Engineer: An arginine stands beside a patch of valines and leucines on the helices of our target, a histidine kinase from Thermoproteaceae. Facing it is a 78-residue minibinder.

Target: MKIGVIARRPPVTAPYNISIREAASIMAKKRIGLLVLVKEGRLFGVVSERDIIRAVAQGISPEEPASLIATRGVVTIEADEDVVKAAKLMREHGVRHLVVTKGGELYGVVSVRDIVNEVLQLKQAVEGGALDEIAPPAD

Starting binder: SDDDDLDLEQLDEDRFRFTFVDNRGRRRSAILDLRRSSDELILLIIEYLKDIGSERARRKAEELLRAYERHRRRRRRQ

In silico complex, binder last:
């Protein structure tokens, strides 16, 4: 199963130099847990809800740039890659989202919840929509 | 919520039934077979259950983790 099929599209993006307040406002309005920051059309970094909460706890002014609190080493995955690789990357890097790229260009975002929900729904569909209620086999 | 709509029942040493409610409100289930699933997906499901944060979801995560660990030991021994 290719990760590009699961990715949420289009990605919600903002210029890297918006304020933390503006970033939080976009995330609240769009009901998203991750905002992608771009600079000159390129991926700059990401801001999570946890980054916002941490900034508030540290007393950082919401008027400071979102780039100040962004994660710059963004973990990405190509849309043609398999969900197993996505799961591996999330575990290896300790991240709950990946930025999805297609031909190196920003394509979408995928979360742990997105992967788990889609895997479970696909297993249901492959098994014929009716649950395989397995009677104990007579071995 | 995810906690109320999700159930996990162990069927045997290697198989679990997940029951969940889909986006249309239908009650659905699927079989997670540890022999047919990658380690990465099994571990991701365990992490997802822990992230829900309820006591019930944590107990289900522990059940799956114990079964996964036993499965890995059998695989390595064979």
């Amino acid at each position: 199963m290719k990760i590009g099929v699961i990715a949420r599209r289009p990605p919600v993006t903002a210029p890297y130099n918006i304020s933390i307040r503006e970033a939080a406002s976009i995330m609240a309005k769009k009901r998203i847990g991750l905002l992608v920051l771009v600079k000159e059309g390129r991926l700059f970094g990401v801001v999570s809800e946890r980054d916002i909460i941490r900034a508030v706890a540290q007393g950082i002014s919401p008027e400071e740039p979102a780039s100040l609190i962004a994660t710059r080493g963004v973990v990405t995955i190509e849309a043609d890659e398999d969900v197993v690789k996505a799961a591996k990357l999330m575990r290896e890097h300790g991240v709950r989202h990946l930025v999805v790229t297609k031909g190196g260009e920003l394509y979408g975002v995928v979360s742990v919840r997105d992967i788990v929900n889609e895997v479970l729904q696909l297993k249901q569909a492959v098994e014929g929509g009716a649950l395989d209620e397995i009677a104990p086999p007579a071995d | 919520s995810d906690d109320d709509d999700l159930d996990l029942e162990q069927l045997d040493e290697d198989r679990f039934r997940f029951t969940f409610v889909d986006n249309r409100g239908r009650r659905r289930s699927a079989i997670l077979d540890l022999r047919r699933s990658s380690d990465e997906l099994i571990l991701l499901i365990i992490e997802y259950l822990k992230d829900i944060g309820s006591e019930r979801a944590r107990r289900k995560a522990e059940e799956l983790l114990r079964a996964y660990e036993r499965h890995r030991r059998r695989r390595r021994r064979q």

How do they meet?

Analyst: Every structure and outcome here is computed, not measured. The binder's first helix sets Leu41, Leu44 and Ile45 against that patch, and Tyr48 against the arginine, target Arg113. Acidic side chains line the edges, while Phe18 and Phe20 on the binder's second strand cover target Leu120.

Engineer: How does predicted affinity change when the binder has tyrosine in place of Phe20, glutamine in place of Arg28 and threonine in place of Ser29?

Analyst: It holds steady. Tyr20 and Gln28 add hydrogen bonds to target Gln124, while position 29 loses its backbone bond there. The starting design remains the running best.

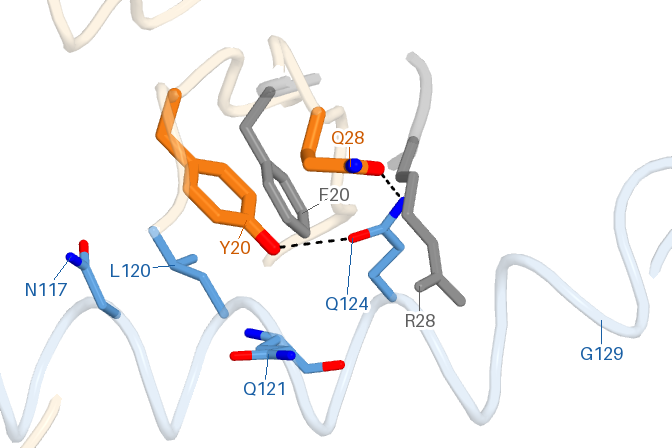
Tyrosine in place of Phe20 and glutamine in place of Arg28 near target Gln121 and Gln124, with old side chains gray, new ones orange and target residues blue. Only one of the repeated predictions is pictured each time, with dashes for its possible hydrogen bonds; the discussion ignores those that don't recur across predictions.

Engineer: What do valine in place of Phe18, tyrosine in place of Phe20 and lysine in place of Glu40 do to affinity?

Analyst: They lower predicted affinity, and no reliable complex emerges. Valine offers target Leu120 less surface, and lysine brings positive charge toward target Lys88, but this mutant cannot separate those effects.

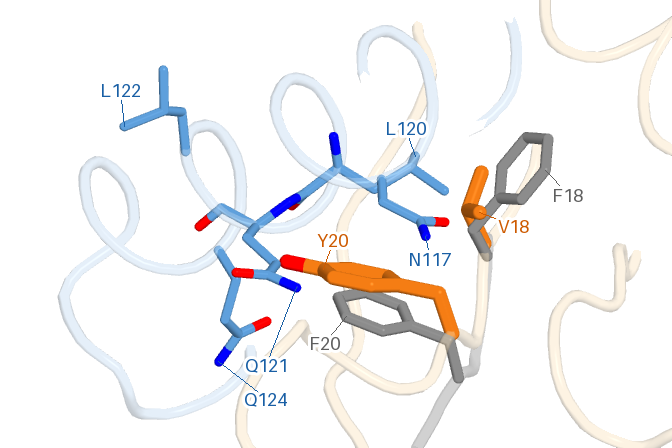
Valine in place of Phe18 and tyrosine in place of Phe20, overlaid on the earlier pose near target Leu120 and Gln121.

Engineer: With glutamine in place of Phe20, alanine in place of Leu44 and leucine in place of Tyr48, is binding more or less avid?

Analyst: Less avid, the prediction suggests, with the binder's placement uncertain. Leu44 normally rests against target Ala87, Val112 and Ile115. Shrinking it while removing two aromatic rings probably sacrifices too much nonpolar contact.

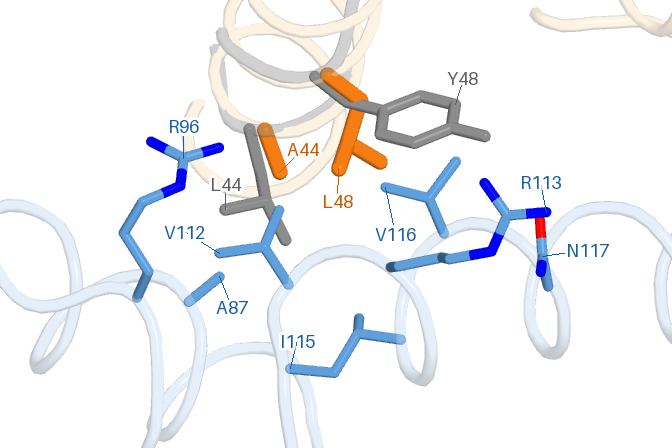
Alanine in place of Leu44 and leucine in place of Tyr48, overlaid on the earlier pose near target Val112 and Arg113.

Engineer: Does a mutant with tyrosine in place of Glu40, isoleucine in place of Glu47 and leucine in place of Asp51 match, exceed or fall short of the running best?

Analyst: Its predicted binding falls short, without a dependable pose. Glu47 and Asp51 form salt bridges to target Arg91 and Arg96, which hydrophobic replacements cannot do. That may contribute.

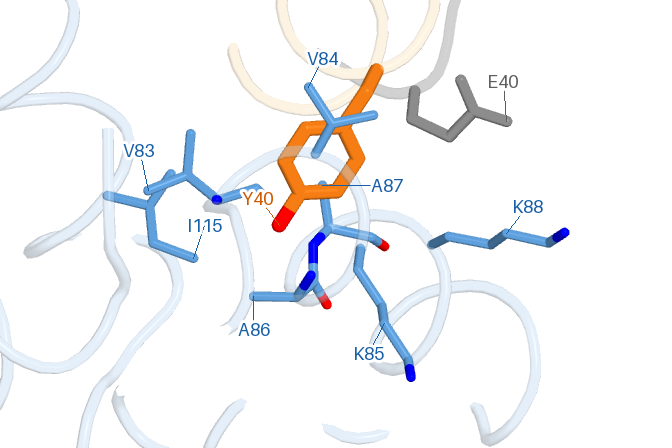
Tyrosine in place of Glu40, overlaid on the earlier pose near target Val84 and Lys88.

Engineer: How would you categorise lysine in place of Glu40 alone?

Analyst: Affinity-reducing, by prediction. Glu40 lies against target Val84 and Lys88, so charge repulsion is plausible, though the mutant's structure is too uncertain to show it.

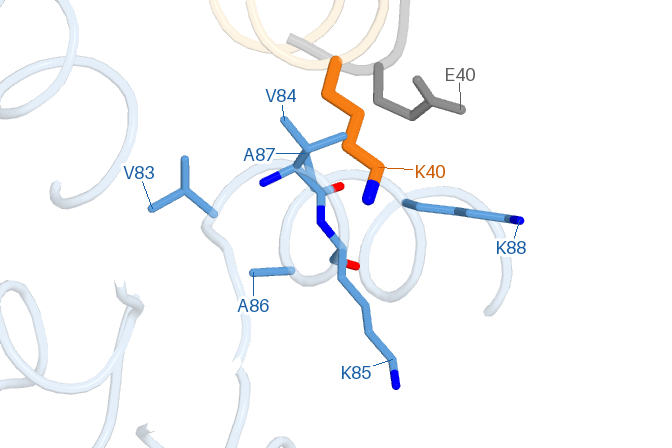
Lysine in place of Glu40, overlaid on the earlier pose near target Val84 and Lys88.

Engineer: Describe the effect of glutamine in place of Asp2, glutamine in place of Arg28 and glycine in place of Ala30.

Analyst: Predicted affinity rises, making this the running best. Position 2 gives up its salt bridge to target Arg113. On the third strand, Gln28 hydrogen-bonds to target Gln124, and Gly30 makes no lasting contact. Elsewhere, binder Leu6 reaches target Leu120, and Phe18 reaches target Lys123.

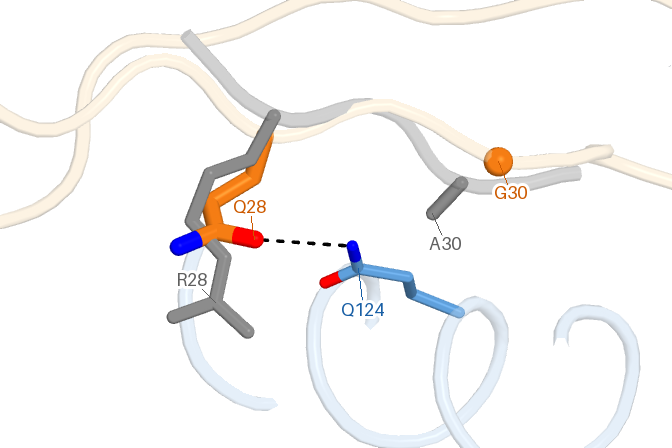
Glutamine in place of Arg28 and glycine in place of Ala30 near target Gln124, with the old binder overlaid on the new pose.

Engineer: What does putting alanine back in place of Gly30 do?

Analyst: It lowers predicted affinity, so glycine itself matters and stays. Alanine's methyl group meets target Leu120 and Gln124, but the new Leu6 and Phe18 contacts disappear. Perhaps glycine lets those larger side chains settle closer.

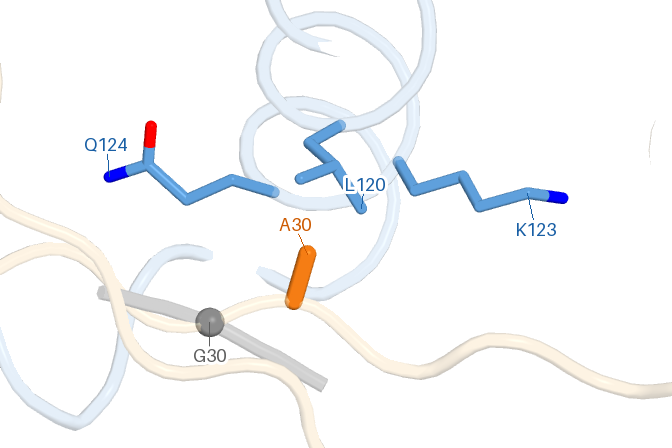
Alanine in place of Gly30 near target Leu120, Lys123 and Gln124.

Engineer: With arginine in place of Lys60, does the binder hold on more or less avidly?

Analyst: More avidly, in the model, and the swap joins the running best. Neither side chain on this second helix steadily touches the target, so contacts don't explain the gain.

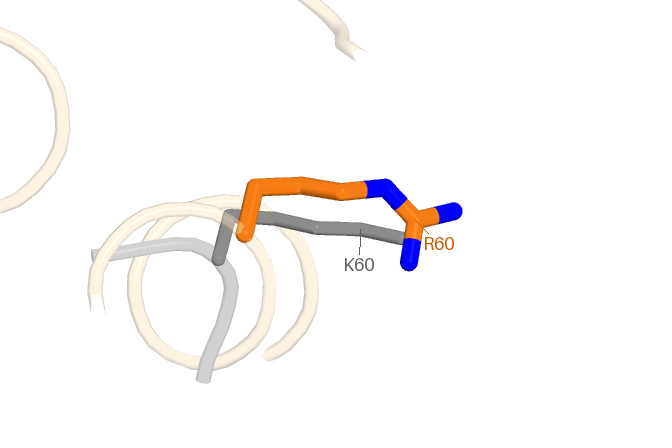
Arginine in place of Lys60, with no target residue close enough to draw.

Engineer: How do valine in place of Phe18, tyrosine in place of Phe20 and threonine in place of Ser29 compare with the running best?

Analyst: They fall far short in predicted binding. Phe18 spans target Leu120, Lys123 and Gln124, whereas valine reaches only Leu120. The binder shifts, and its Leu6 and Leu32 lose their packing. New hydrogen bonds from Tyr20 and Thr29 apparently cannot compensate.

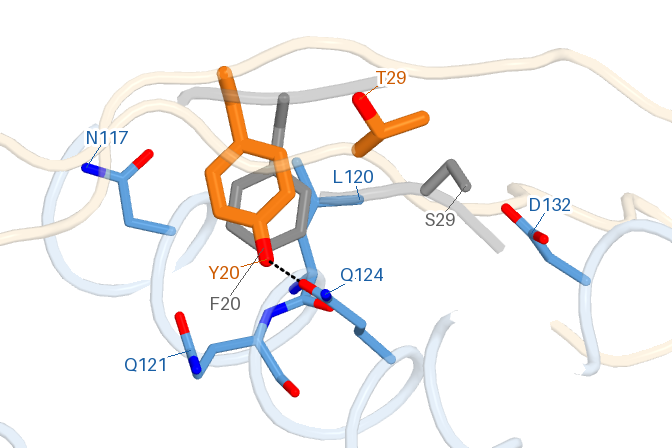
Tyrosine in place of Phe20 and threonine in place of Ser29 near target Gln121 and Gln124.

Engineer: Which category fits threonine in place of Leu32?

Analyst: Affinity-reducing, as modelled. Both residues touch target Lys123 from the third strand, but binder Ser37 loses its hydrogen bond to that lysine, and Phe18 leaves target Gln124. The longer leucine may support these surrounding contacts.

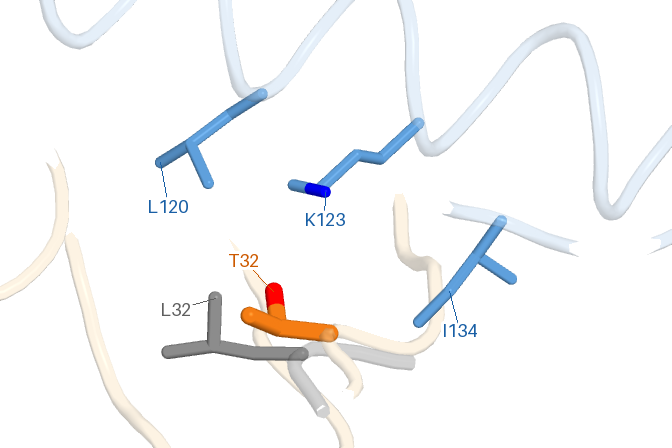
Threonine in place of Leu32 near target Leu120 and Lys123.

Engineer: How does affinity respond to isoleucine in place of Arg26?

Analyst: Predicted affinity holds steady, and the swap is not kept. The third strand loses a contact with target Ile134, which seems dispensable.

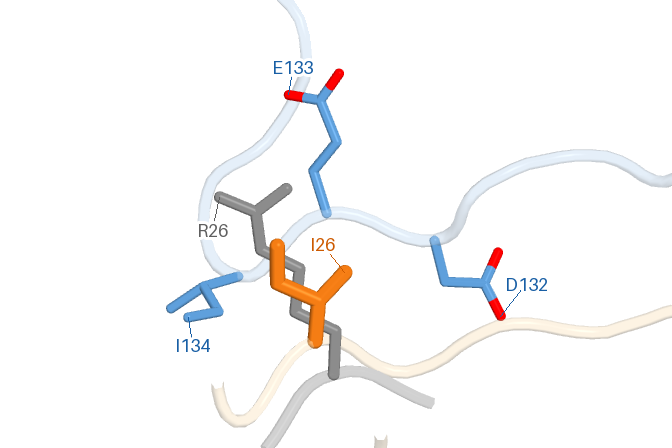
Isoleucine in place of Arg26 near target Asp132, Glu133 and Ile134.

Engineer: What do glutamine in place of Phe20, lysine in place of Arg26 and valine in place of Gln28 do?

Analyst: Nothing meaningful to predicted affinity, so the running best stands. The binder docks differently, however. Position 20 trades target Leu120 and Gln121 for Arg113 and Leu122, and Val28 lies along target Leu122 to Gln124. This says little about glutamine's fit in the earlier arrangement.

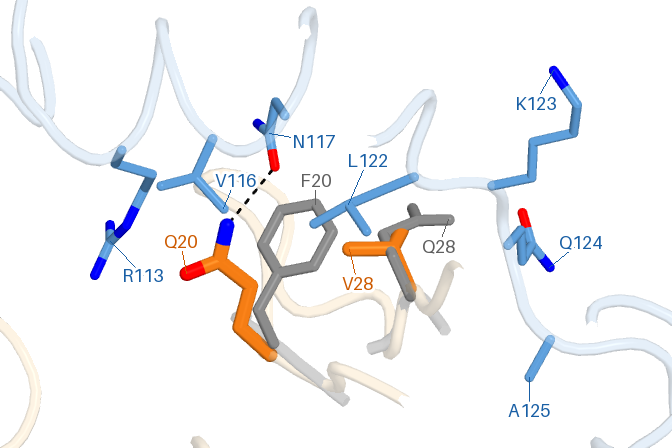
Glutamine in place of Phe20 and valine in place of Gln28 near target Arg113 and Leu122, with the old binder overlaid on the new pose.

Engineer: Is binding more or less avid with glutamate in place of Asp22, asparagine in place of Arg36 and tyrosine in place of Leu44?

Analyst: Far less avid, by prediction, and no trustworthy pose appears. Asp22 and Arg36 only graze the target, whereas Leu44 sits within its hydrophobic patch, making that swap the main suspect.

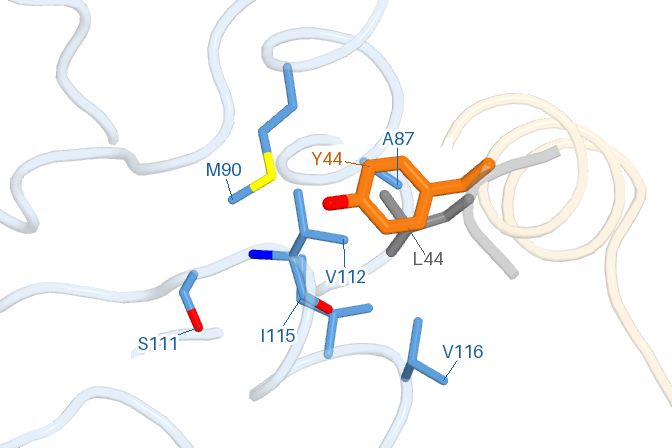
Tyrosine in place of Leu44 near target Ala87, Val112, Ile115 and Val116.

Engineer: How does tyrosine in place of Leu44 alone compare with the running best?

Analyst: Predicted binding falls far short, again with no settled placement, so this swap is enough to do severe damage. The space among target Ala87, Val112, Ile115 and Val116 probably cannot accommodate a large ring with a polar hydroxyl.

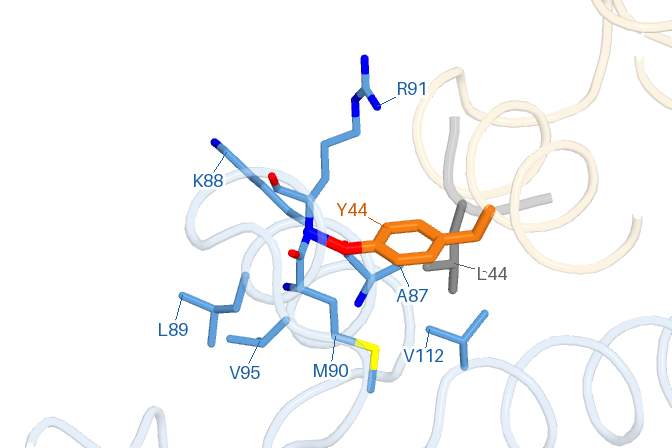
Tyrosine in place of Leu44 near target Ala87, Met90 and Val112.

Engineer: How would you classify leucine in place of Asp5?

Analyst: Affinity-reducing, in the model. This loop position exchanges a salt bridge with target Arg113 for contact with target Leu120. Binder Asp4 takes over the bridge, but Leu6 loses Leu120 and Tyr48 loses its hydrogen bond to Arg113. The added leucine seems to displace an existing contact.

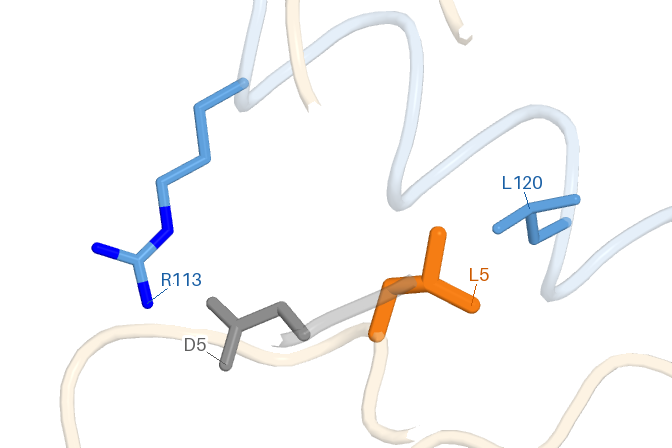
Leucine in place of Asp5 near target Arg113 and Leu120.

Engineer: Describe the change with tryptophan in place of Gln2, aspartate in place of Val21 and asparagine in place of Ile31.

Analyst: Predicted affinity falls. Trp2 and Asp21 both engage target Arg113, but the binder shifts, costing Leu6 and Phe18 contacts. Valine and isoleucine favor strands, so replacing them may also unsettle the sheet.

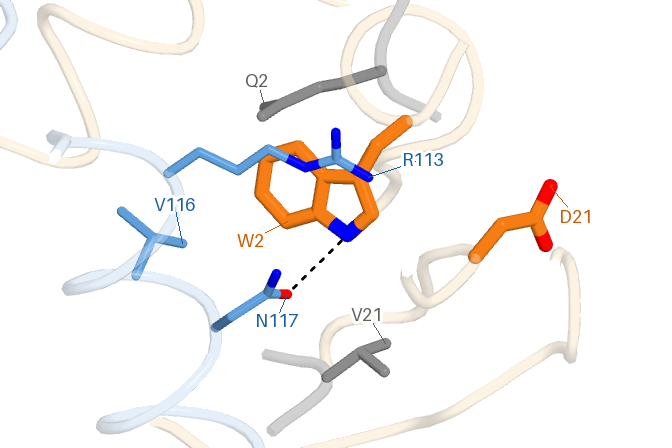
Tryptophan in place of Gln2 and aspartate in place of Val21 near target Arg113 and Asn117.

Engineer: What do tryptophan in place of Arg26, lysine in place of Ile31 and tyrosine in place of Glu40 do?

Analyst: They lower predicted affinity sharply. Position 26 loses target Ile134, yet Lys31 gains a backbone hydrogen bond with target Glu127, and Tyr40 lies against target Val84, Lys88 and Arg91. Those contacts don't explain the drop. Removing an acid beside two basic residues might, but no swap is isolated.

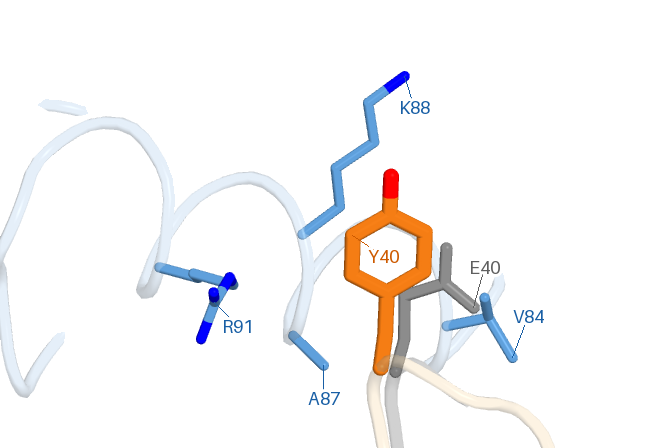
Tyrosine in place of Glu40 near target Val84, Lys88 and Arg91.

Engineer: With arginine in place of Tyr48, is binding more or less avid?

Analyst: More avid, the prediction suggests, and this becomes the running best. Arginine still lies against target Arg113 and Val116, but loses the Val112 contact and the hydrogen bond, and brings like charges together. The binder shifts, its Leu6 leaves target Leu120, and its Val21 gains a backbone hydrogen bond with target Asn117. That repositioning may outweigh the repulsion.

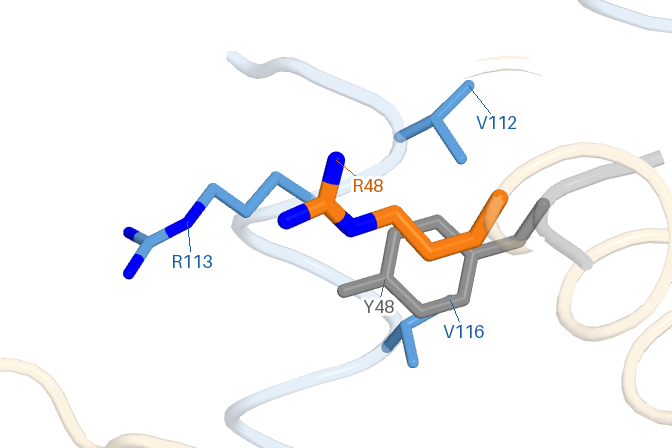
Arginine in place of Tyr48 near target Val112, Arg113 and Val116.

Engineer: Which design is best overall?

Analyst: The one carrying Gln2, Gln28, Gly30, Arg48 and Arg60. Its predicted binding is far better than the starting design's, and its interface is confidently modelled.

Final binder: SQDDDLDLEQLDEDRFRFTFVDNRGRRQSGILDLRRSSDELILLIIERLKDIGSERARRRAEELLRAYERHRRRRRRQ

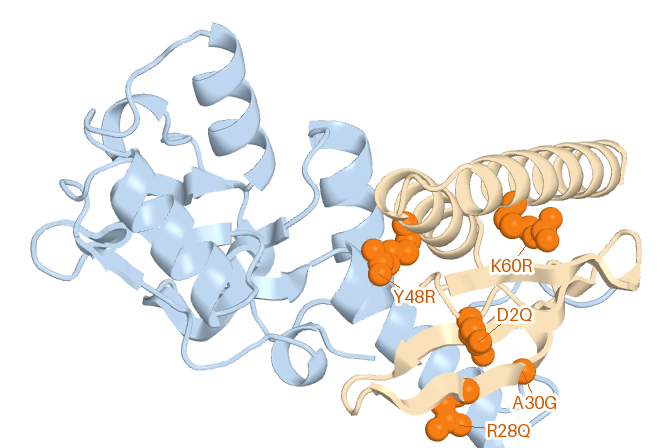
The whole final complex, with the target pale blue, the binder pale orange and side chains that differ from the start as orange spheres.

Engineer: What does this target want from a binder?

Analyst: The predictions favor an aliphatic helix face of Leu41, Leu44 and Ile45, flanked by Glu40 and Asp51 near the target's basic residues. On the sheet, they favor leucine at 32, glycine at 30 and probably a large aromatic at 18, around target Leu120 and Lys123. They also prefer arginine at binder positions 48 and 60, for less certain reasons. They disfavor tyrosine at 44, lysine at 40 and leucine in place of Asp5, and they suggest that extra hydrogen bonds are no reliable substitute for the packing around Phe18.